A glycine, lying where a helix gives way to a short loop and then a strand, marks the site on our target, an N-acetyltransferase from a Clostridiales bacterium. With no side chain, it leaves the backbone around it open to a binder, here a nanobody of 123 residues. All the structures and binding outcomes that follow come from computation, and none from the bench.

The target sequence: MPGRVSSLRGLYIGYTIDTSNKKKEGNRLEILFDKNRFYAGDNKARPLAQITFTKPNDGLIVVDHTFTDPSLRGQGIARKLVEKVADHARQEGLKVGATCSYALKVLQEEQFNDIFQA

The starting nanobody: QVKLEESGGGSVQAGGSLRLSCAASGHISDDARMGWFRQVPGKEREGVARISRSSGSTWYADSVRDRFTISQDNAKNTVYLQMNSLKLEDTAIYYCTLVQTIDTRLNKVKRVWGQGTQVTVSS

Predicted complex (target, then binder):
């Protein structure tokens, strides 16, 4: 058995998402990893957007909640959060399930067939 | 119980090539995905490449995308990692892994690891 895996310790995700519908004048919004979630916003305790998941076994994570503040609607933030979870699963060799209805709908798309667990 | 056996590791000079093999024994489902991780001592383990058994779809880490190729021979339940243009930073223990659904009703997914094979790249 290989040693214990620390899958995302120290990971910094420097990609930004434009948070403004009014051209490129606003602050950029970074999606960051923190334990069992990806989140966006300056306040870690009250993020503007978030996707959370659990890990019920060594091969599977399950998305249980997605949230996007109404001010971010129309920018595809929720989809980008699901894409971050998918990329995480690809890097870590995991499958992804969902109990959250939004994530479940997105993950059924063909582009996620490599990691989606029905 | 699924078991994985890696082979093909060894020492090579930078710029050289190696081919790793991983043979799976036991029951392998159509939804199985096999692939490789690597670990450098003192660092976190990282994914290298994966291939889906049924579709043949592949994934590669950015650091290896143009240099490594994963392939499979499903008749032998074996995956291969062709590693070309090897660099010093490719030195690591390479682990084969397999993930598959073992019970769809109960959403049970299992991951199996090989014992690892050393790849050493020297200048």
């Amino acid at each position: 058995m290989p040693g214990r895996v620390s899958s995302l310790r120290g990971l910094y995700i420097g990609y930004t998402i434009d948070t403004s519908n009014k051209k490129k004048e606003g602050n950029r919004l970074e999606i960051l990893f923190d334990k069992n979630r990806f989140y966006a916003g300056d306040n870690k305790a009250r993020p503007l957007a978030q996707i959370t998941f659990t890990k019920p076994n060594d091969g599977l994570i399950v998305v249980d909640h997605t949230f996007t503040d109404p001010s971010l609607r129309g920018q595809g933030i929720a989809r980008k959060l699901v894409e971050k979870v998918a990329d995480h699963a690809r890097q870590e060799g995991l499958k992804v399930g969902a109990t959250c209805s939004y994530a479940l709908k997105v993950l059924q798309e063909e582009q996620f067939n490599d990691i989606f667990q029905a | 119980q699924v078991k994985l056996e890696e082979s093909g590791g060894g020492s090579v000079q930078a710029g050289g090539s190696l081919r790793l093999s991983c043979a799976a024994s036991g029951h392998i489902s159509d939804d199985a995905r096999m692939g490789w991780f690597r670990q450098v001592p003192g660092k976190e383990r990282e994914g290298v490449a994966r291939i889906s058994r049924s579709s043949g779809s592949t994934w590669y880490a950015d650091s290896v995308r143009d240099r490594f190729t994963i392939s499979q021979d499903n008749a032998k339940n074996t995956v291969y990692l062709q590693m070309n243009s090897l660099k010093l930073e490719d030195t690591a223990i390479y682990y084969c892994t397999l993930v598959q659904t073992i019970d769809t009703r109960l959403n049970k997914v299992k991951r199996v690891w090989g014992q690892g094979t050393q790849v050493t790249v020297s200048s």

Numbering runs sequentially along each chain, without an antibody scheme. The glycine is the target's G93. Substitutions are always in the binder, and each candidate is made from the running best, initially the starting nanobody, and compared with it.

The binder's R50, in CDR2, hydrogen bonds to the backbone of the target's R90 and rests against G93. Would swapping the running best for the R50P variant improve our hit?

Result: No, a large predicted setback, with no reliable placement on the target. Proline cannot supply that hydrogen bond and may also distort the binder's backbone.

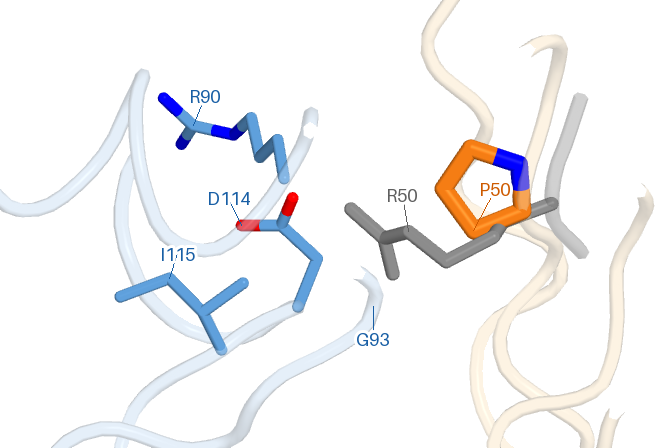
R50P beside the target's R90, G93, D114 and I115, with the old side chain gray, the new one orange and target residues blue. Each close-up shows one of several predicted models, with close polar atoms joined by dashes; the text follows the consensus of the predictions, so the two can differ.

In CDR1, the binder's R33 hydrogen bonds to the backbone of the target's L94 and D114 and lies against I115. Is binding impaired by R33K?

Result: Yes, predicted binding is impaired, and the arrangement of the complex becomes uncertain. Lysine keeps the charge, so arginine's longer reach and forked hydrogen-bonding tip probably matter.

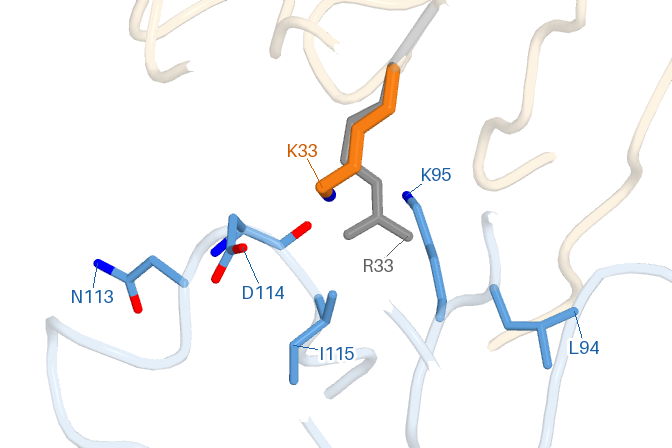
R33K overlaid on the earlier complex, near the target's L94, D114 and I115.

The binder's D31, also in CDR1, makes a backbone hydrogen bond with the target's K95. After D31Y, how well does this binder bind?

Result: Probably far less well than before, and no trustworthy complex emerges. A backbone bond need not depend on the side chain, so the ring may crowd the site or reshape the loop.

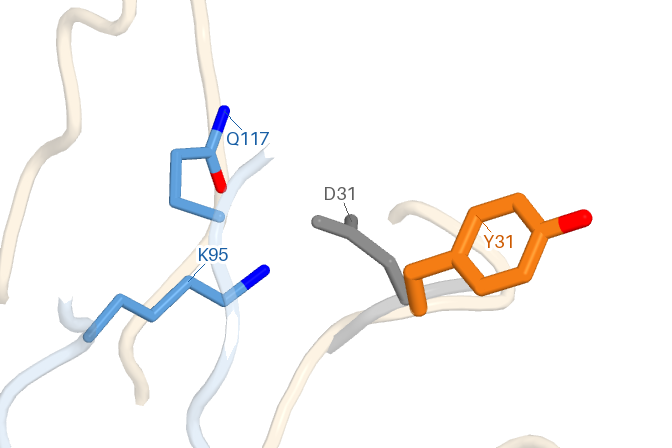
D31Y overlaid on the earlier complex, near the target's K95 and Q117.

Neither the binder's S57, in CDR2, nor its T104, in CDR3, touches the target consistently. What happens when the binder carries both S57P and T104P?

Result: Predicted binding improves, and this becomes the running best. The binder's P57 settles against the target's D114, while P104 just grazes Q117. The binder's R33 trades its backbone hydrogen bonds for a salt bridge with D114, its R111 gains packing on the target's D58, and its N107 loses a hydrogen bond to Q117. Prolines may steady the loops, but we cannot credit either alone.

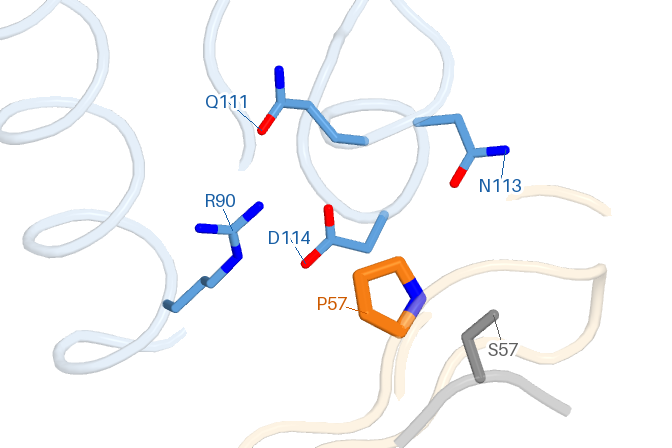
S57P with the target's R90, Q111, N113 and D114.

The binder's R33 now lies against the target's D114 and pairs with its charge. Weaker or stronger: the binder with R33L?

Result: Weaker, as modelled. The nanobody docks differently, with L33 against the target's Q108, F116 and A118. Leucine cannot form the salt bridge, which may be what holds the earlier orientation.

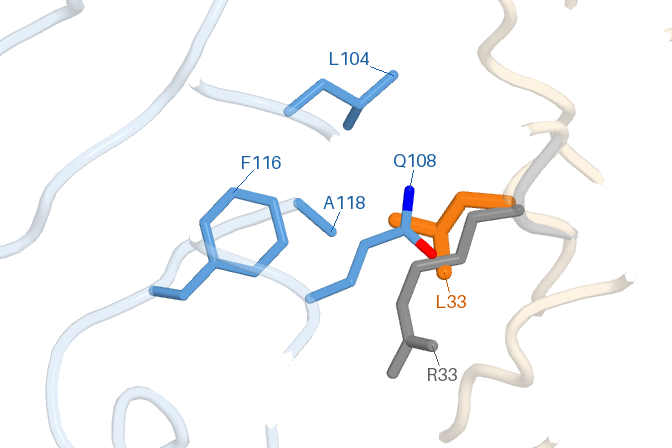
R33L in an overlay with the target's L104, Q108, F116 and A118.

The binder's R50 now bonds to the backbone of the target's R90 and Q91 and still covers G93. Its N107, in CDR3, makes a backbone hydrogen bond with the target's N57 and leans on L60. Would a candidate with R50Q and N107D improve our hit?

Result: No, a large predicted setback, with no dependable binding geometry. Glutamine may fall short of the helix end, and aspartate adds negative charge beside a hydrophobic residue. Either or both could be responsible.

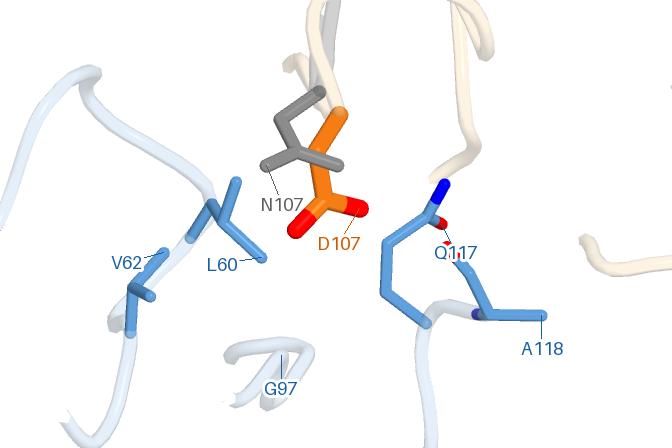
N107D overlaid on the earlier complex, near the target's L60, V62, Q117 and A118.

In CDR3, the binder's R111 packs against the target's D58, forms a salt bridge with it and hydrogen bonds to the backbone of E92. It also sits near the target's positive K55. Is binding impaired by R111K?

Result: Not at all; predicted binding is enhanced, and this becomes the running best. The binder's K111 keeps the packing and the bond to E92, while both the salt bridge and the close approach to the target's K55 disappear. Relief from that repulsion may outweigh the lost pairing.

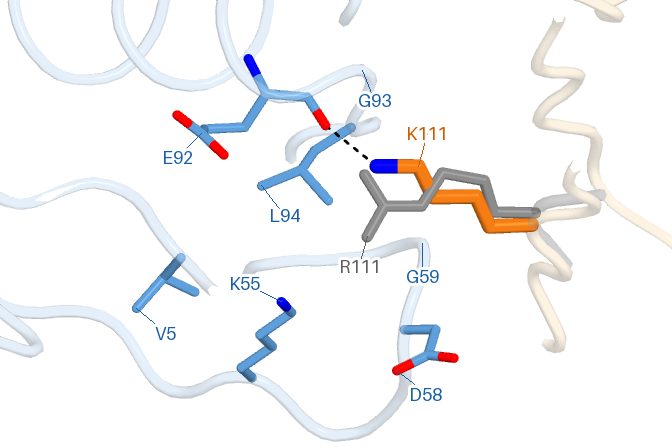
R111K among the target's K55, D58, E92 and G93.

The binder's R33 pairs with the target's D114, and its K111 touches the target's D58 and E92. After R33A and K111R together, how well does it bind?

Result: Probably far less well than before. The nanobody repositions, with A33 skimming the target's Q108 and A118, and R111 bonding to the A118 backbone. The shift resembles that with R33L, which points toward the lost salt bridge, although the two substitutions are not separated here.

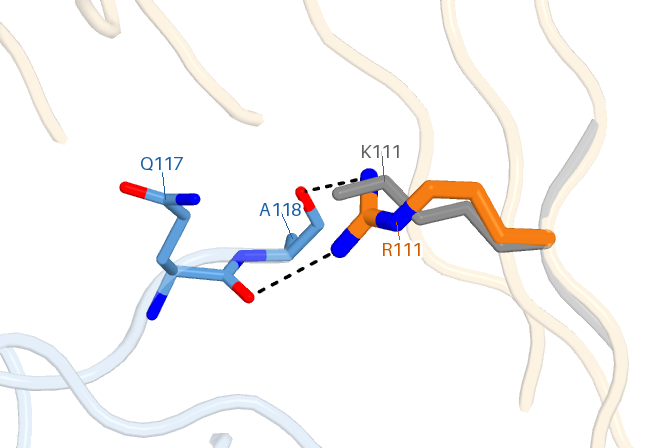
K111R in an overlay with the target's Q117 and A118.

The binder's S55, in CDR2, only brushes the target's N113. What happens to binding with S55H?

Result: It probably stays level, so we keep the running best. Histidine touches N113 just as lightly, suggesting a position at the rim with room to spare.

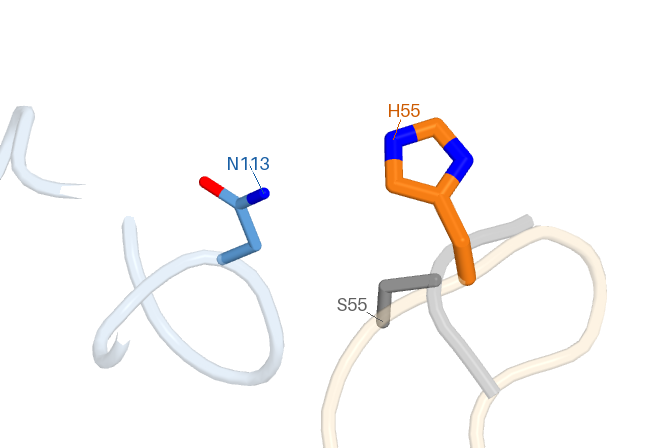
S55H beside the target's N113.

The binder's R33 and P57 both lie against the target's D114, with R33 supplying the salt bridge. Weaker or stronger: the binder with R33Y and P57R?

Result: Much weaker, by prediction. The binder's Y33 lies across the target's G93, L94 and K95, bonding to the backbone of the first two, and R57 touches D114 without a salt bridge. The binder's F37 and E44 gain packing on the target's G93 and R9, respectively. Its R50, however, loses its backbone bonds and its hold on G93, ending up near the target's positive R90. The new contacts apparently cannot repay those losses, though we cannot divide the blame between the substitutions.

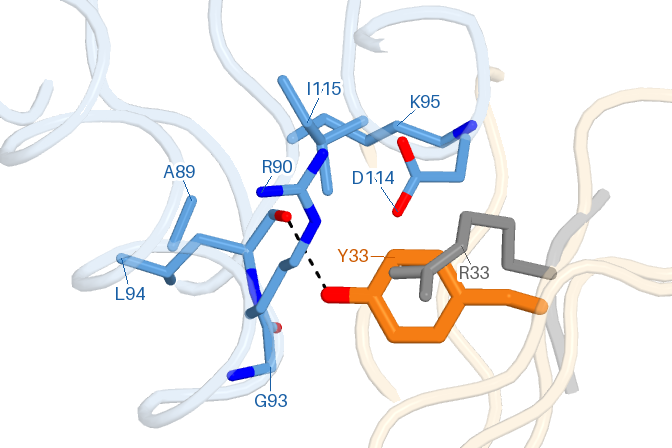
R33Y with the target's R90, G93, L94, K95 and D114.

The running best now has K111, and its R33 still pairs with the target's D114. Would R33L improve our hit in this setting?

Result: No, and this time the predicted setback is large. The nanobody again shifts, putting L33 against the target's Q108, F116 and A118. Hydrophobic contact there seems a poor exchange for the salt bridge.

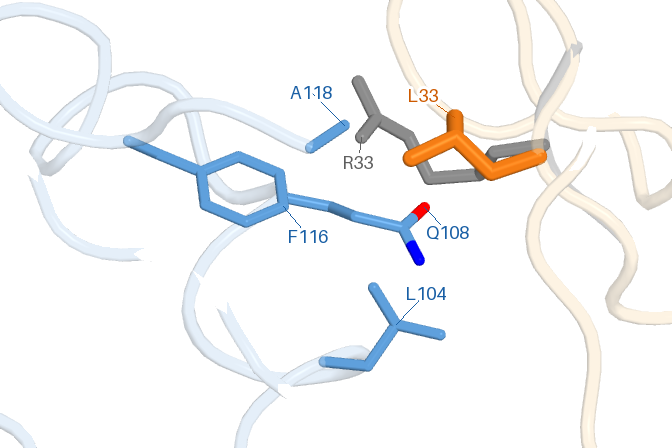
R33L in an overlay with the target's L104, Q108, F116 and A118.

The binder's D31 retains its backbone hydrogen bond with the target's K95. Is binding impaired by D31E?

Result: Yes, predicted binding is impaired. Both the bond and the charge survive, so the contacts do not explain it. Since tyrosine also fares poorly, a short side chain may suit this loop.

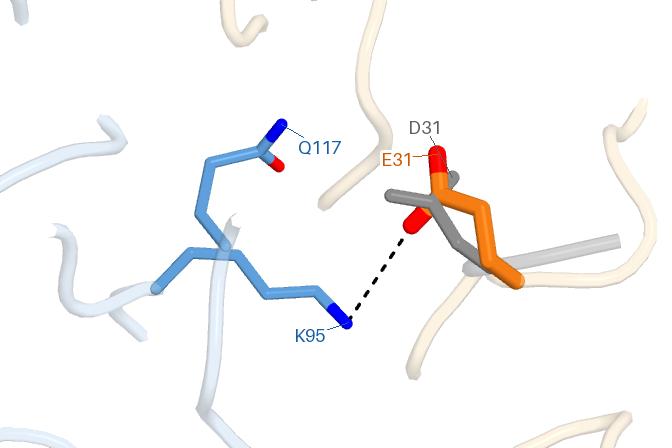
D31E near the target's K95 and Q117.

The binder's S52, in CDR2, makes only glancing contact with the target's D114. After S52H, how well does it bind?

Result: Probably far less well than before. Histidine also hardly meets D114, but the binder's R33 loses its salt bridge there and its T101 stops packing against the target's Q117. The ring may disturb its neighbours.

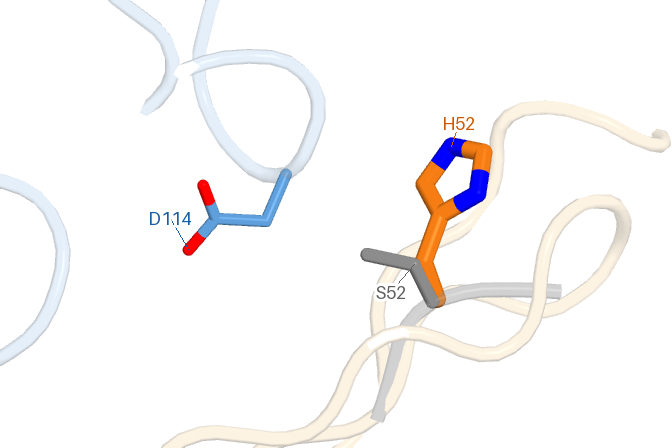
S52H beside the target's D114.

In the running best, the binder's N107 merely grazes the target's N57, L60, Q117 and A118. What happens to binding with N107R?

Result: Predicted binding improves, giving a new running best. The binder's R107 makes a backbone hydrogen bond with the target's N57 and also bonds to Q117 and the backbone of A98. The binder's T101 gives up a hydrogen bond to Q117, and its V109 loses packing there. Arginine probably reaches partners too distant for a short side chain.

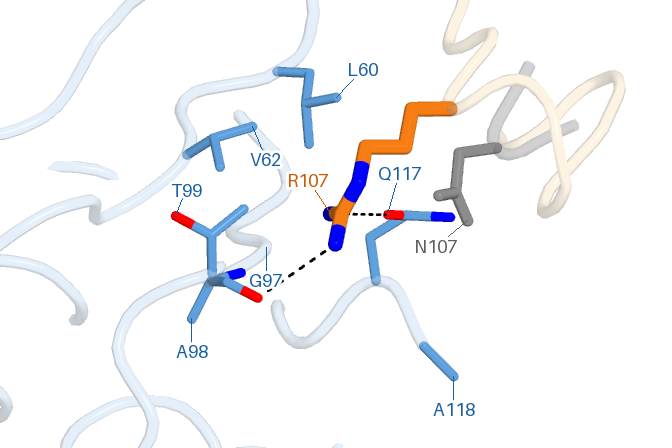
N107R with the target's L60, A98, Q117 and A118.

The binder's S52 still sits at the edge of the target's D114. Weaker or stronger: the binder with S52A?

Result: Weaker, as computed. Alanine packs against D114 while the binder's R33 shifts its packing from there to the target's R90, and the binder's T101 regains its bond to Q117. With histidine also unfavorable, serine's small polar side chain may help keep R33 in place.

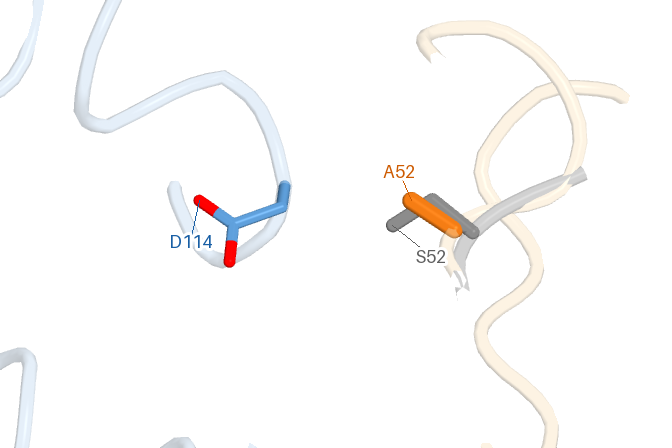
S52A beside the target's D114.

The binder's K111 rests on the target's D58 and bonds to the backbone of E92. Would the K111G variant improve our hit?

Result: No, a large predicted setback, leaving no credible placement. Glycine has no side chain to make either contact and may also loosen CDR3.

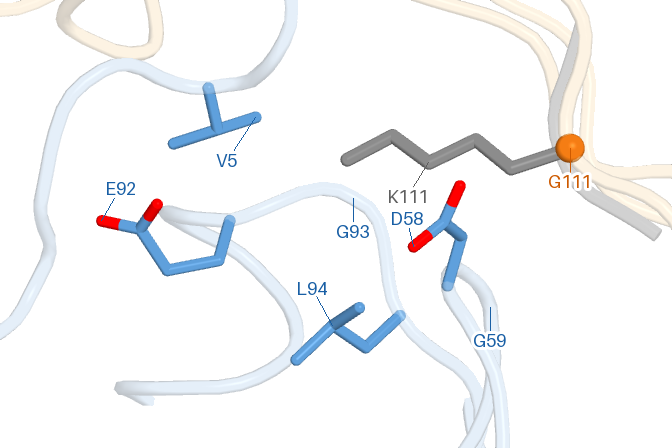
K111G overlaid on the earlier complex, near the target's D58, G59, E92 and G93.

The binder's S55 lightly touches the target's N113 and D114. Is binding impaired by S55K?

Result: No, predicted binding is preserved, and the running best stands. Lysine remains as marginal as serine, forming no salt bridge with D114, while the binder's R107 picks up packing on the target's L60. As with histidine, the side chain probably points mostly into solvent.

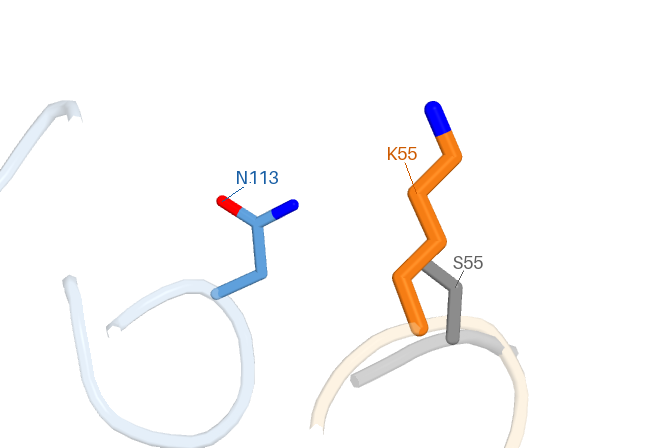
S55K beside the target's N113.

The best design overall carries S57P, T104P, N107R and R111K. It is predicted to bind far better than the starting nanobody, with a confidently modelled interface.

Its sequence: QVKLEESGGGSVQAGGSLRLSCAASGHISDDARMGWFRQVPGKEREGVARISRSSGPTWYADSVRDRFTISQDNAKNTVYLQMNSLKLEDTAIYYCTLVQTIDPRLRKVKKVWGQGTQVTVSS

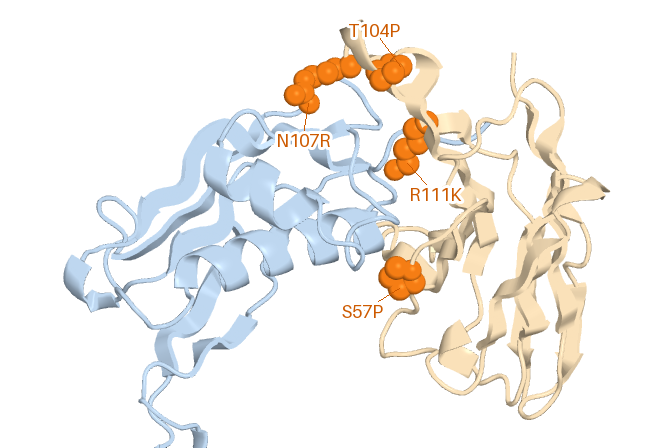
The whole final complex, with the target pale blue, the binder pale orange and side chains that differ from the start as orange spheres.

So what does this target want? The predictions favor long, positive side chains that reach its exposed backbone and acidic loop residues. On the binder, that means arginine at 33 for the target's D114, arginine at 50 for the backbone of R90 and Q91, and arginine at 107 for A98 and Q117. At 111, between the target's D58 and E92 and near its K55, lysine is preferred to arginine.

Around these, the binder's F37 and W59 cover the target's helix end, and its V99 and V109 lie against the target's G59 and K95, though none is varied here. The binder's prolines at 57 and 104 are favored as a pair, and its position 55 tolerates histidine or lysine. The predictions argue against replacing the binder's R33 or R50, removing the side chain at 111, enlarging D31, or making S52 either bulky or nonpolar.